Student: The target is an AbrB/MazE/SpoVT family DNA-binding domain-containing protein from Clostridium.

Target sequence: MEKILAEKRINISFYKRKNGALVTTLYLPPKWLEVIGITENERECFFYIEDKAIKISKEKQSEEAKEKTISFSKTSTKTYLNNKWLEYLGVSEDERSCIIELRKKDITLVKDNGRDILDI

Starting nanobody sequence: QWQLVESGGGLVQAGGSLRLSCTASGFTNPIGAAGWYRQTAGNEREWVALISPKDIIRYADSVKGRFTISRDNAKNTVYLQMNSLKPEDTAVYYCTALYKDDDGDNQLYWGQGTPVTVSS

All structures and outcomes discussed here are computed predictions, not laboratory measurements.

Is predicted binding lost with the nanobody replacements L98W and N106Y?

Tutor: Yes, it falls sharply against the reference, meaning the best design so far, here the starting one. Numbering sequentially along each chain, both positions lie in the binder's CDR3 loop. Leu98 rests against target Leu118, while Asn106 only grazes target Lys8. The mutant has no reliable modelled placement on the target. Tryptophan may be too bulky for position 98, but either replacement could be responsible.

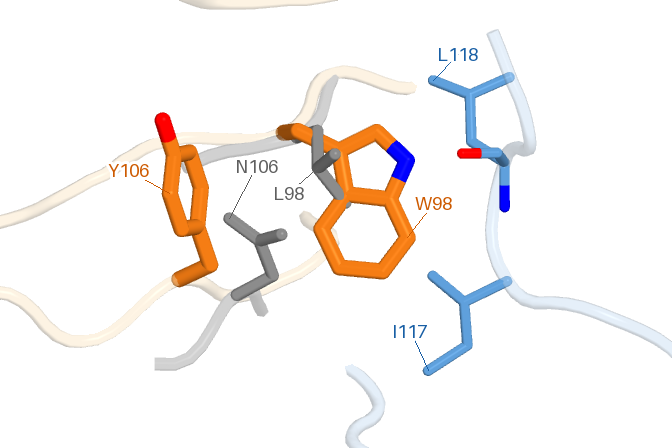
L98W and N106Y overlaid on the reference pose near target Ile117 and Leu118, with old side chains gray, new ones orange and target residues blue. Throughout, dashed lines are the polar contacts of just the one model drawn; the text counts only contacts that most of the models share.

Student: Does Y109D improve predicted binding to the target?

Tutor: No, it is expected to make binding much worse. Binder Tyr109, in CDR3, lies against target Ala6 and hydrogen-bonds to target Trp32. With aspartate, no dependable complex emerges. A short, charged side chain probably cannot cover the same surface or reach as far as the tyrosine.

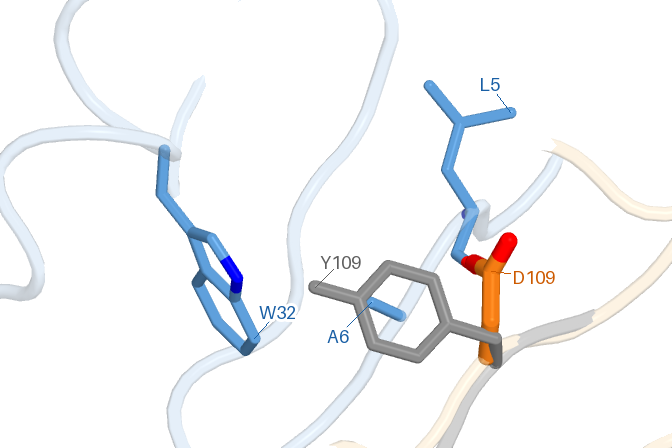
Y109D overlaid on the reference pose, with target Leu5, Ala6 and Trp32.

Student: Tell me whether I51T with Q107L leaves modelled binding better or worse than the reference.

Tutor: Far worse, by prediction. Binder Ile51, in CDR2, only brushes target Ile120, whereas Gln107, in CDR3, sits against target Lys8 and Trp32. That makes position 107 the likelier cause, but the replacements come together, and the mutant's placement is too uncertain to show new contacts.

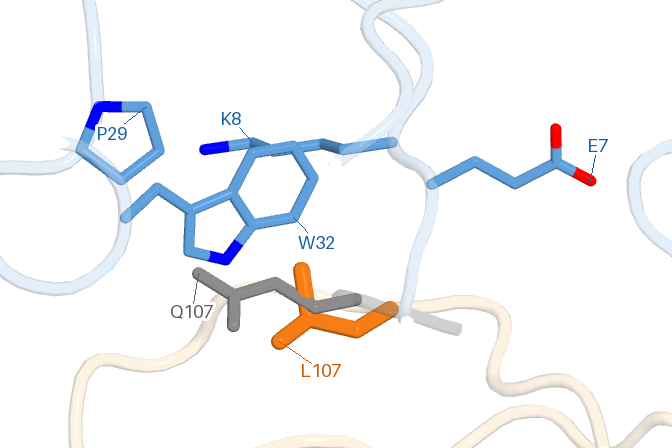
Q107L with target Glu7, Lys8, Pro29 and Trp32.

Student: Do A33F and Y109K make this a weaker predicted binder?

Tutor: Yes, it is predicted to be much weaker. Binder Ala33, in CDR1, touches target Leu118, and phenylalanine may not fit in its place. Lysine at 109 removes the aromatic side chain that meets target Ala6 and Trp32. Without a trustworthy bound structure, neither explanation can be singled out.

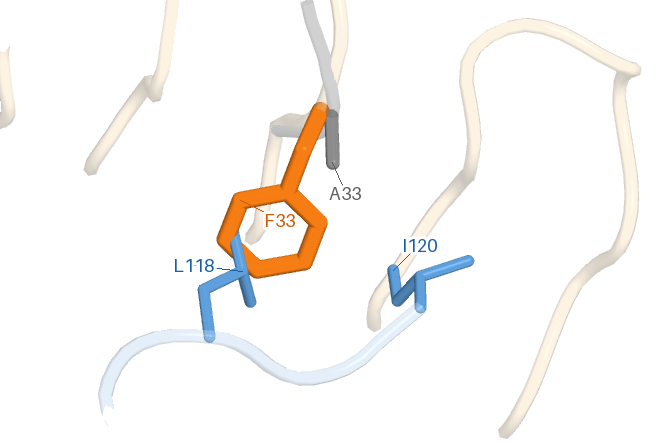
A33F overlaid on the reference pose, with target Leu118 and Ile120.

Student: What is your verdict on L98R: a help, a hindrance, or neither?

Tutor: A hindrance, with weaker computed binding. Binder Leu98 offers a nonpolar partner to target Leu118. Arginine brings a long, charged side chain to that hydrophobic spot, which is plausibly unfavorable, although where this mutant sits is unresolved.

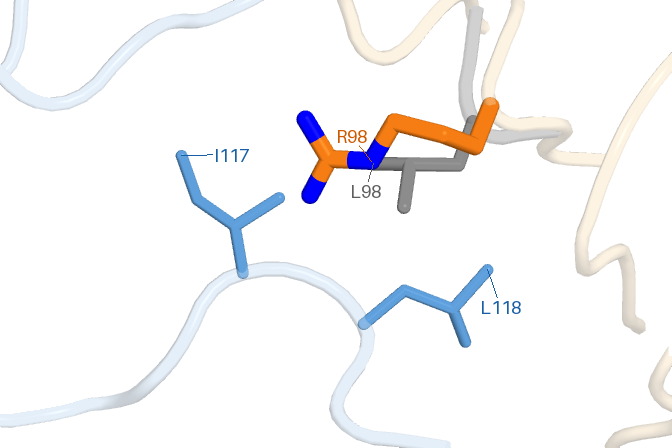
L98R overlaid on the reference pose, with target Ile117 and Leu118.

Student: Is predicted binding lost with P53S and L108K?

Tutor: No, it is roughly preserved in the prediction. Binder position 53, in CDR2, makes no lasting target contact with either residue. Leu108, in CDR3, shares a backbone hydrogen bond with target Glu7 and lies against Glu7, Ile117 and Leu118. Lysine keeps the Glu7 contacts but loses the hydrophobic pair. Binder Ala33 and Ser52 also let go of target Leu118 and Ile120, respectively. A positive charge near Glu7 might compensate, as might P53S. The starting design remains the reference.

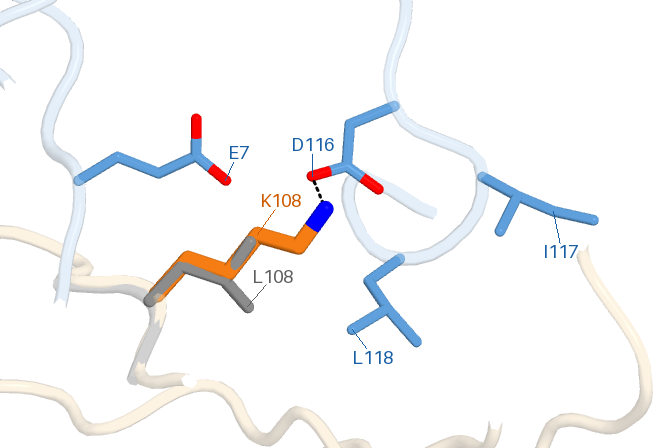
L108K with target Glu7, Asp116, Ile117 and Leu118.

Student: Does L108E improve modelled binding?

Tutor: No, modelled binding is far worse, and no convincing bound arrangement appears. Like lysine, glutamate is a poor substitute for leucine against target Ile117 and Leu118. It also brings a negative charge close to target Glu7, and that repulsion could explain why it fares so much worse.

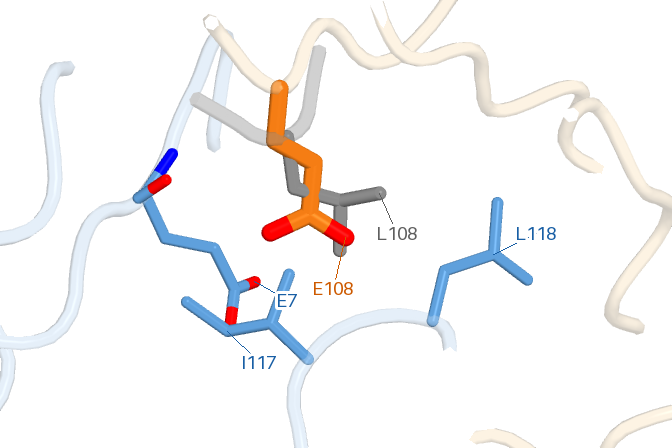
L108E overlaid on the reference pose, with target Glu7, Ile117 and Leu118.

Student: Tell me whether L98V with Y99I leaves predicted binding better or worse than the reference.

Tutor: Better, by prediction, so this mutant becomes the reference and both replacements carry forward. Binder Val98 touches target Ile117 as well as Leu118. Binder Trp47, in the framework, gains a hydrogen bond to target Asp116, and binder Leu50 now meets Asp116 and Ile117, though it and binder Ala33 lose contact with Leu118. The smaller valine may let this target helix settle differently against the nanobody. Position 99 has no consistent target contact before or after, but it could shape CDR3, so the credit belongs to the pair.

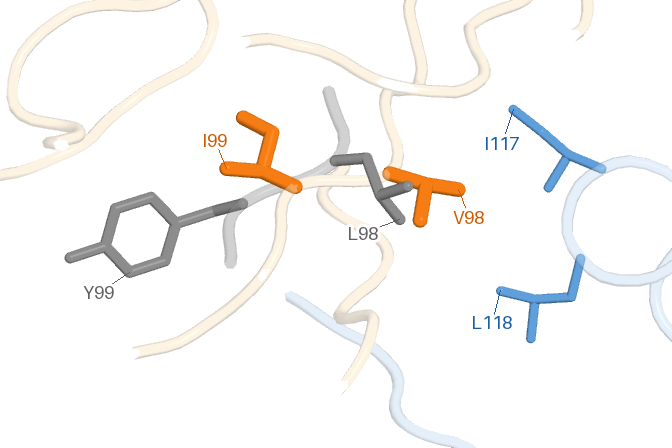
L98V and Y99I with target Ile117 and Leu118.

Student: Does L108K, alone on this reference, make it a weaker predicted binder?

Tutor: Yes, weaker in the prediction. Binder Lys108 keeps the backbone bond and packing with target Glu7, and touches Leu118 in place of Ile117. Binder Trp47 and Leu50 lose their contacts with target Asp116, and binder Ser52 parts from target Ile120. The earlier mutant with this lysine comes out about even, but it includes P53S and starts without those Asp116 contacts, so there may now be more to lose.

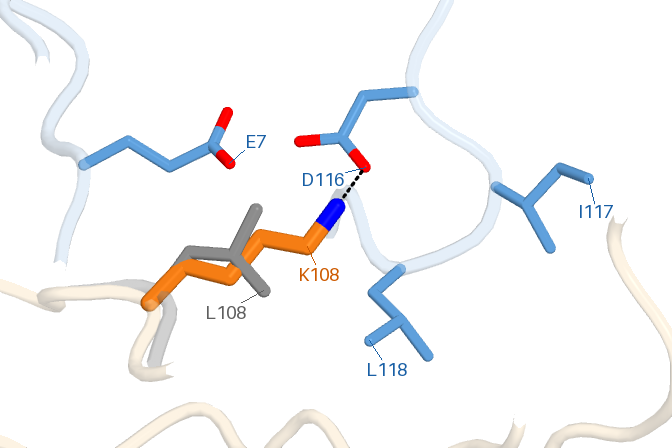
L108K with target Glu7, Asp116, Ile117 and Leu118.

Student: And your verdict on D105E: a help, a hindrance, or neither?

Tutor: Neither, really, as expected binding is about equal. Binder Asp105, in CDR3, lies against target Lys8 and forms a salt bridge with it. Glutamate does both too, suggesting that the site tolerates extra length when the charge is kept. The reference retains aspartate.

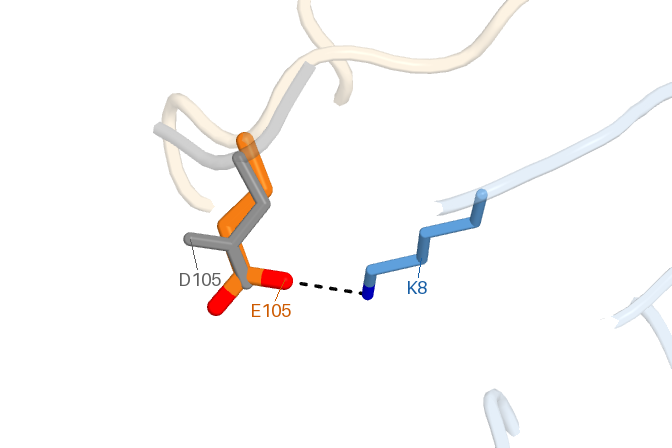
D105E with target Lys8.

Student: Is predicted binding lost with D105S?

Tutor: Yes, predicted binding declines. Serine hydrogen-bonds to target Lys8 but cannot form a salt bridge. Binder Asp103 picks up a bridge to that lysine while binder Asp101 loses one. Farther away, binder Trp47 loses its bond to target Asp116, and binder Val98 its contact with target Leu118. Taken with the glutamate result, this suggests that negative charge matters at 105.

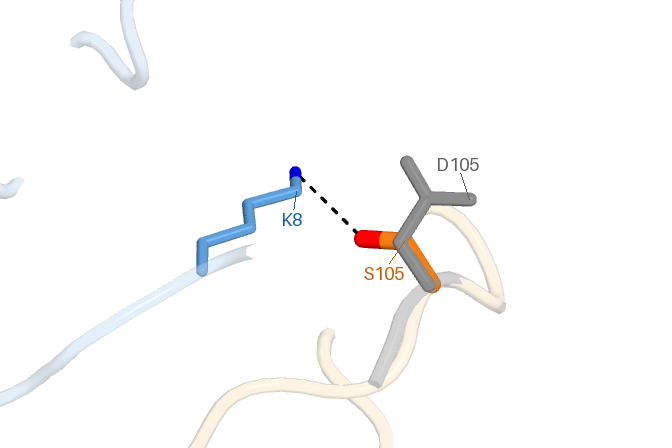
D105S with target Lys8.

Student: Does L50Y improve computed binding?

Tutor: No, computed binding gets worse. Binder Leu50, in CDR2, spans target Asp116, Ile117 and Ile120, whereas tyrosine reaches only Ile120. Binder Ala33 and Ser52 lose touch with Ile120, and binder Trp47 no longer bonds to Asp116. The larger ring probably displaces this end of the target.

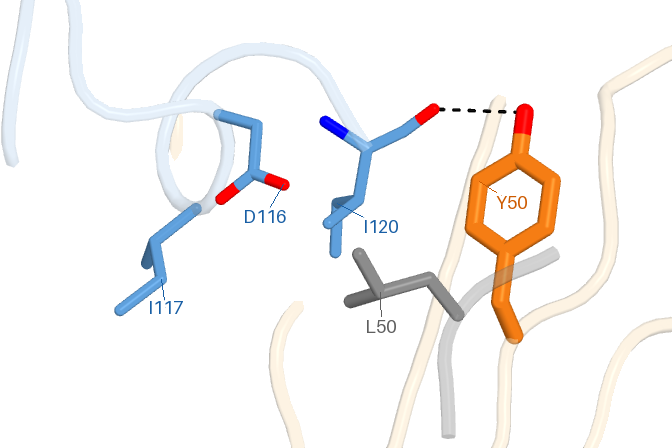
L50Y with target Asp116, Ile117 and Ile120.

Student: Tell me whether Q107V leaves modelled binding better or worse than the reference.

Tutor: Far better, as modelled, and this mutant becomes the reference. Binder Gln107 lies against target Lys8 and Trp32 and hydrogen-bonds to Trp32. Valine keeps only the Lys8 contact, and binder Thr96 also loses contact with target Ile117, so the contacts do not explain the gain. One possibility is that valine, which branches close to the backbone and favors extended strands, steadies the stretch of CDR3 that pairs with the target's strand.

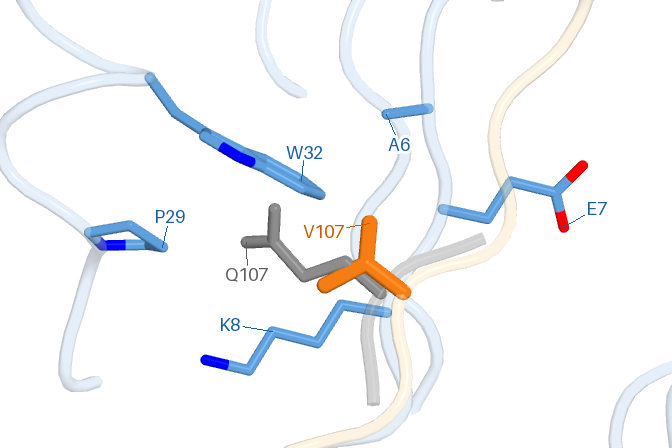
Q107V with target Ala6, Glu7, Lys8, Pro29 and Trp32.

Student: Does N106Y by itself make this a weaker predicted binder?

Tutor: Yes, it is expected to be weaker. Binder Asn106 only skims target Glu7, Lys8 and Leu118, and tyrosine likewise skims the last two. Elsewhere, binder Trp2 trades target Leu5 for Val35, binder Trp47 loses its bond to target Asp116, and binder Leu50 loses target Ile117. The ring gains no firm contact and may shift the fit indirectly.

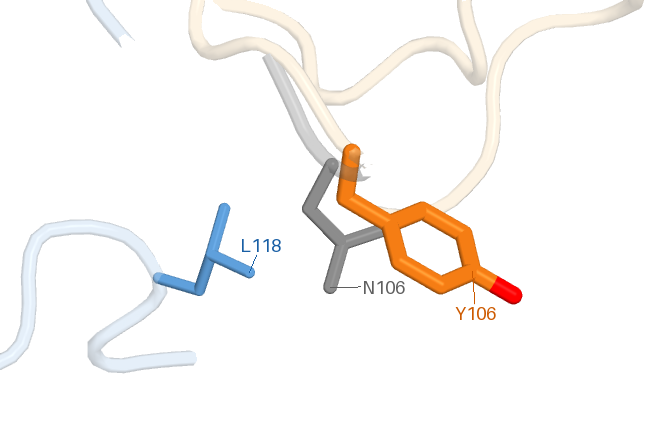
N106Y with target Leu118.

Student: Would you call V98I a help, a hindrance, or neither?

Tutor: A hindrance to predicted binding. Isoleucine meets target Ile117 and Leu118 just as valine does, but binder Trp47 loses its bond to target Asp116, and binder Leu108 loses target Leu118. Even one extra carbon may nudge the helix away, which fits the poor showing of the mutants carrying tryptophan or arginine here.

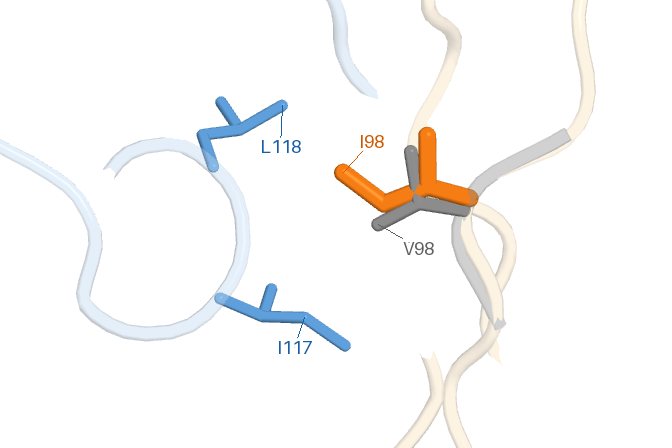
V98I with target Ile117 and Leu118.

Student: Is predicted binding lost with V107L?

Tutor: Yes, predicted binding drops steeply. Binder Leu107 keeps the contact with target Lys8 and adds one with target Trp32, so the contacts alone cannot account for the drop. Leucine is longer than valine and branches farther out, which may suit this strand pairing poorly. The earlier mutant containing Q107L also does badly, suggesting that shape matters here beyond hydrophobicity.

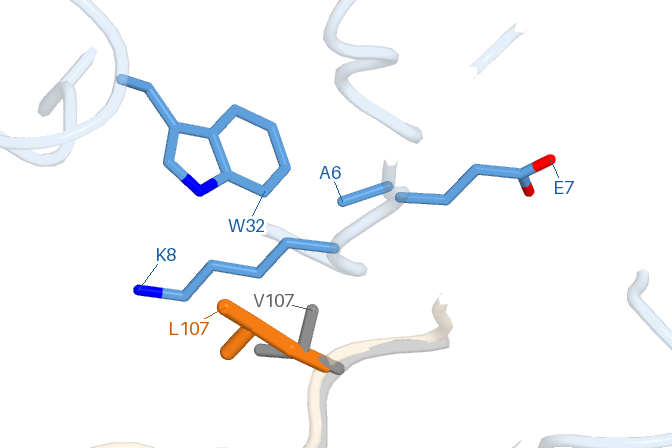
V107L with target Ala6, Glu7, Lys8 and Trp32.

Student: Which design ranks best overall?

Tutor: The one carrying L98V, Y99I and Q107V. It is predicted to bind far better than the starting design, and its interface is modelled with confidence.

Final sequence: QWQLVESGGGLVQAGGSLRLSCTASGFTNPIGAAGWYRQTAGNEREWVALISPKDIIRYADSVKGRFTISRDNAKNTVYLQMNSLKPEDTAVYYCTAVIKDDDGDNVLYWGQGTPVTVSS

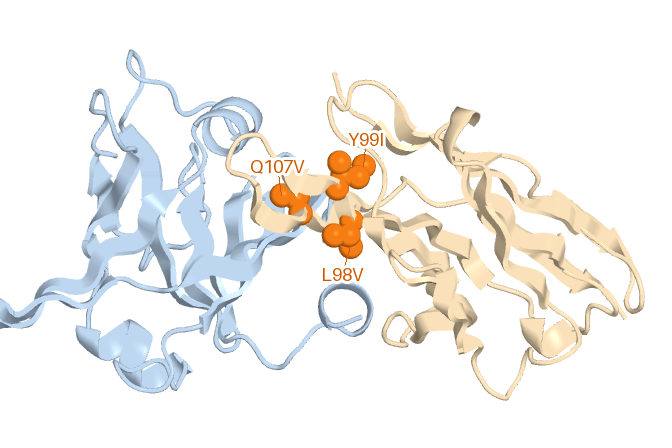
The whole final complex, with the target pale blue, the binder pale orange and the side chains changed by L98V, Y99I and Q107V as orange spheres.

Student: What does this target want from a binder?

Tutor: The predictions favor a binder that pairs with the target strand from Leu5 to Lys8, through backbone hydrogen bonds from binder Leu108 and Trp110. Along that stretch of the binder they prefer a compact valine at 107, a hydrophobic leucine at 108 and tyrosine at 109. Trp110 also covers target Ile4 and Leu5, though no mutant tests it.

They also favor modestly sized nonpolar side chains against target Ile117, Leu118 and Ile120, supplied by binder Val98, Leu50 and Ala33. The hydrogen bond from binder Trp47 to target Asp116 disappears in several lower-ranked mutants, so it may signal a well-seated helix. Acidic CDR3 residues complete the interface: aspartate or glutamate at 105 pairs with target Lys8, and in the final design binder Asp101 and Asp102 bridge to target Lys8 and Lys31, respectively.

In the binder, the predictions disfavor extra bulk or positive charge at 98, tyrosine at 50 or 106, leucine at 107, an uncharged serine at 105, and charged residues at 108 or 109, with the clearest evidence against acidic ones.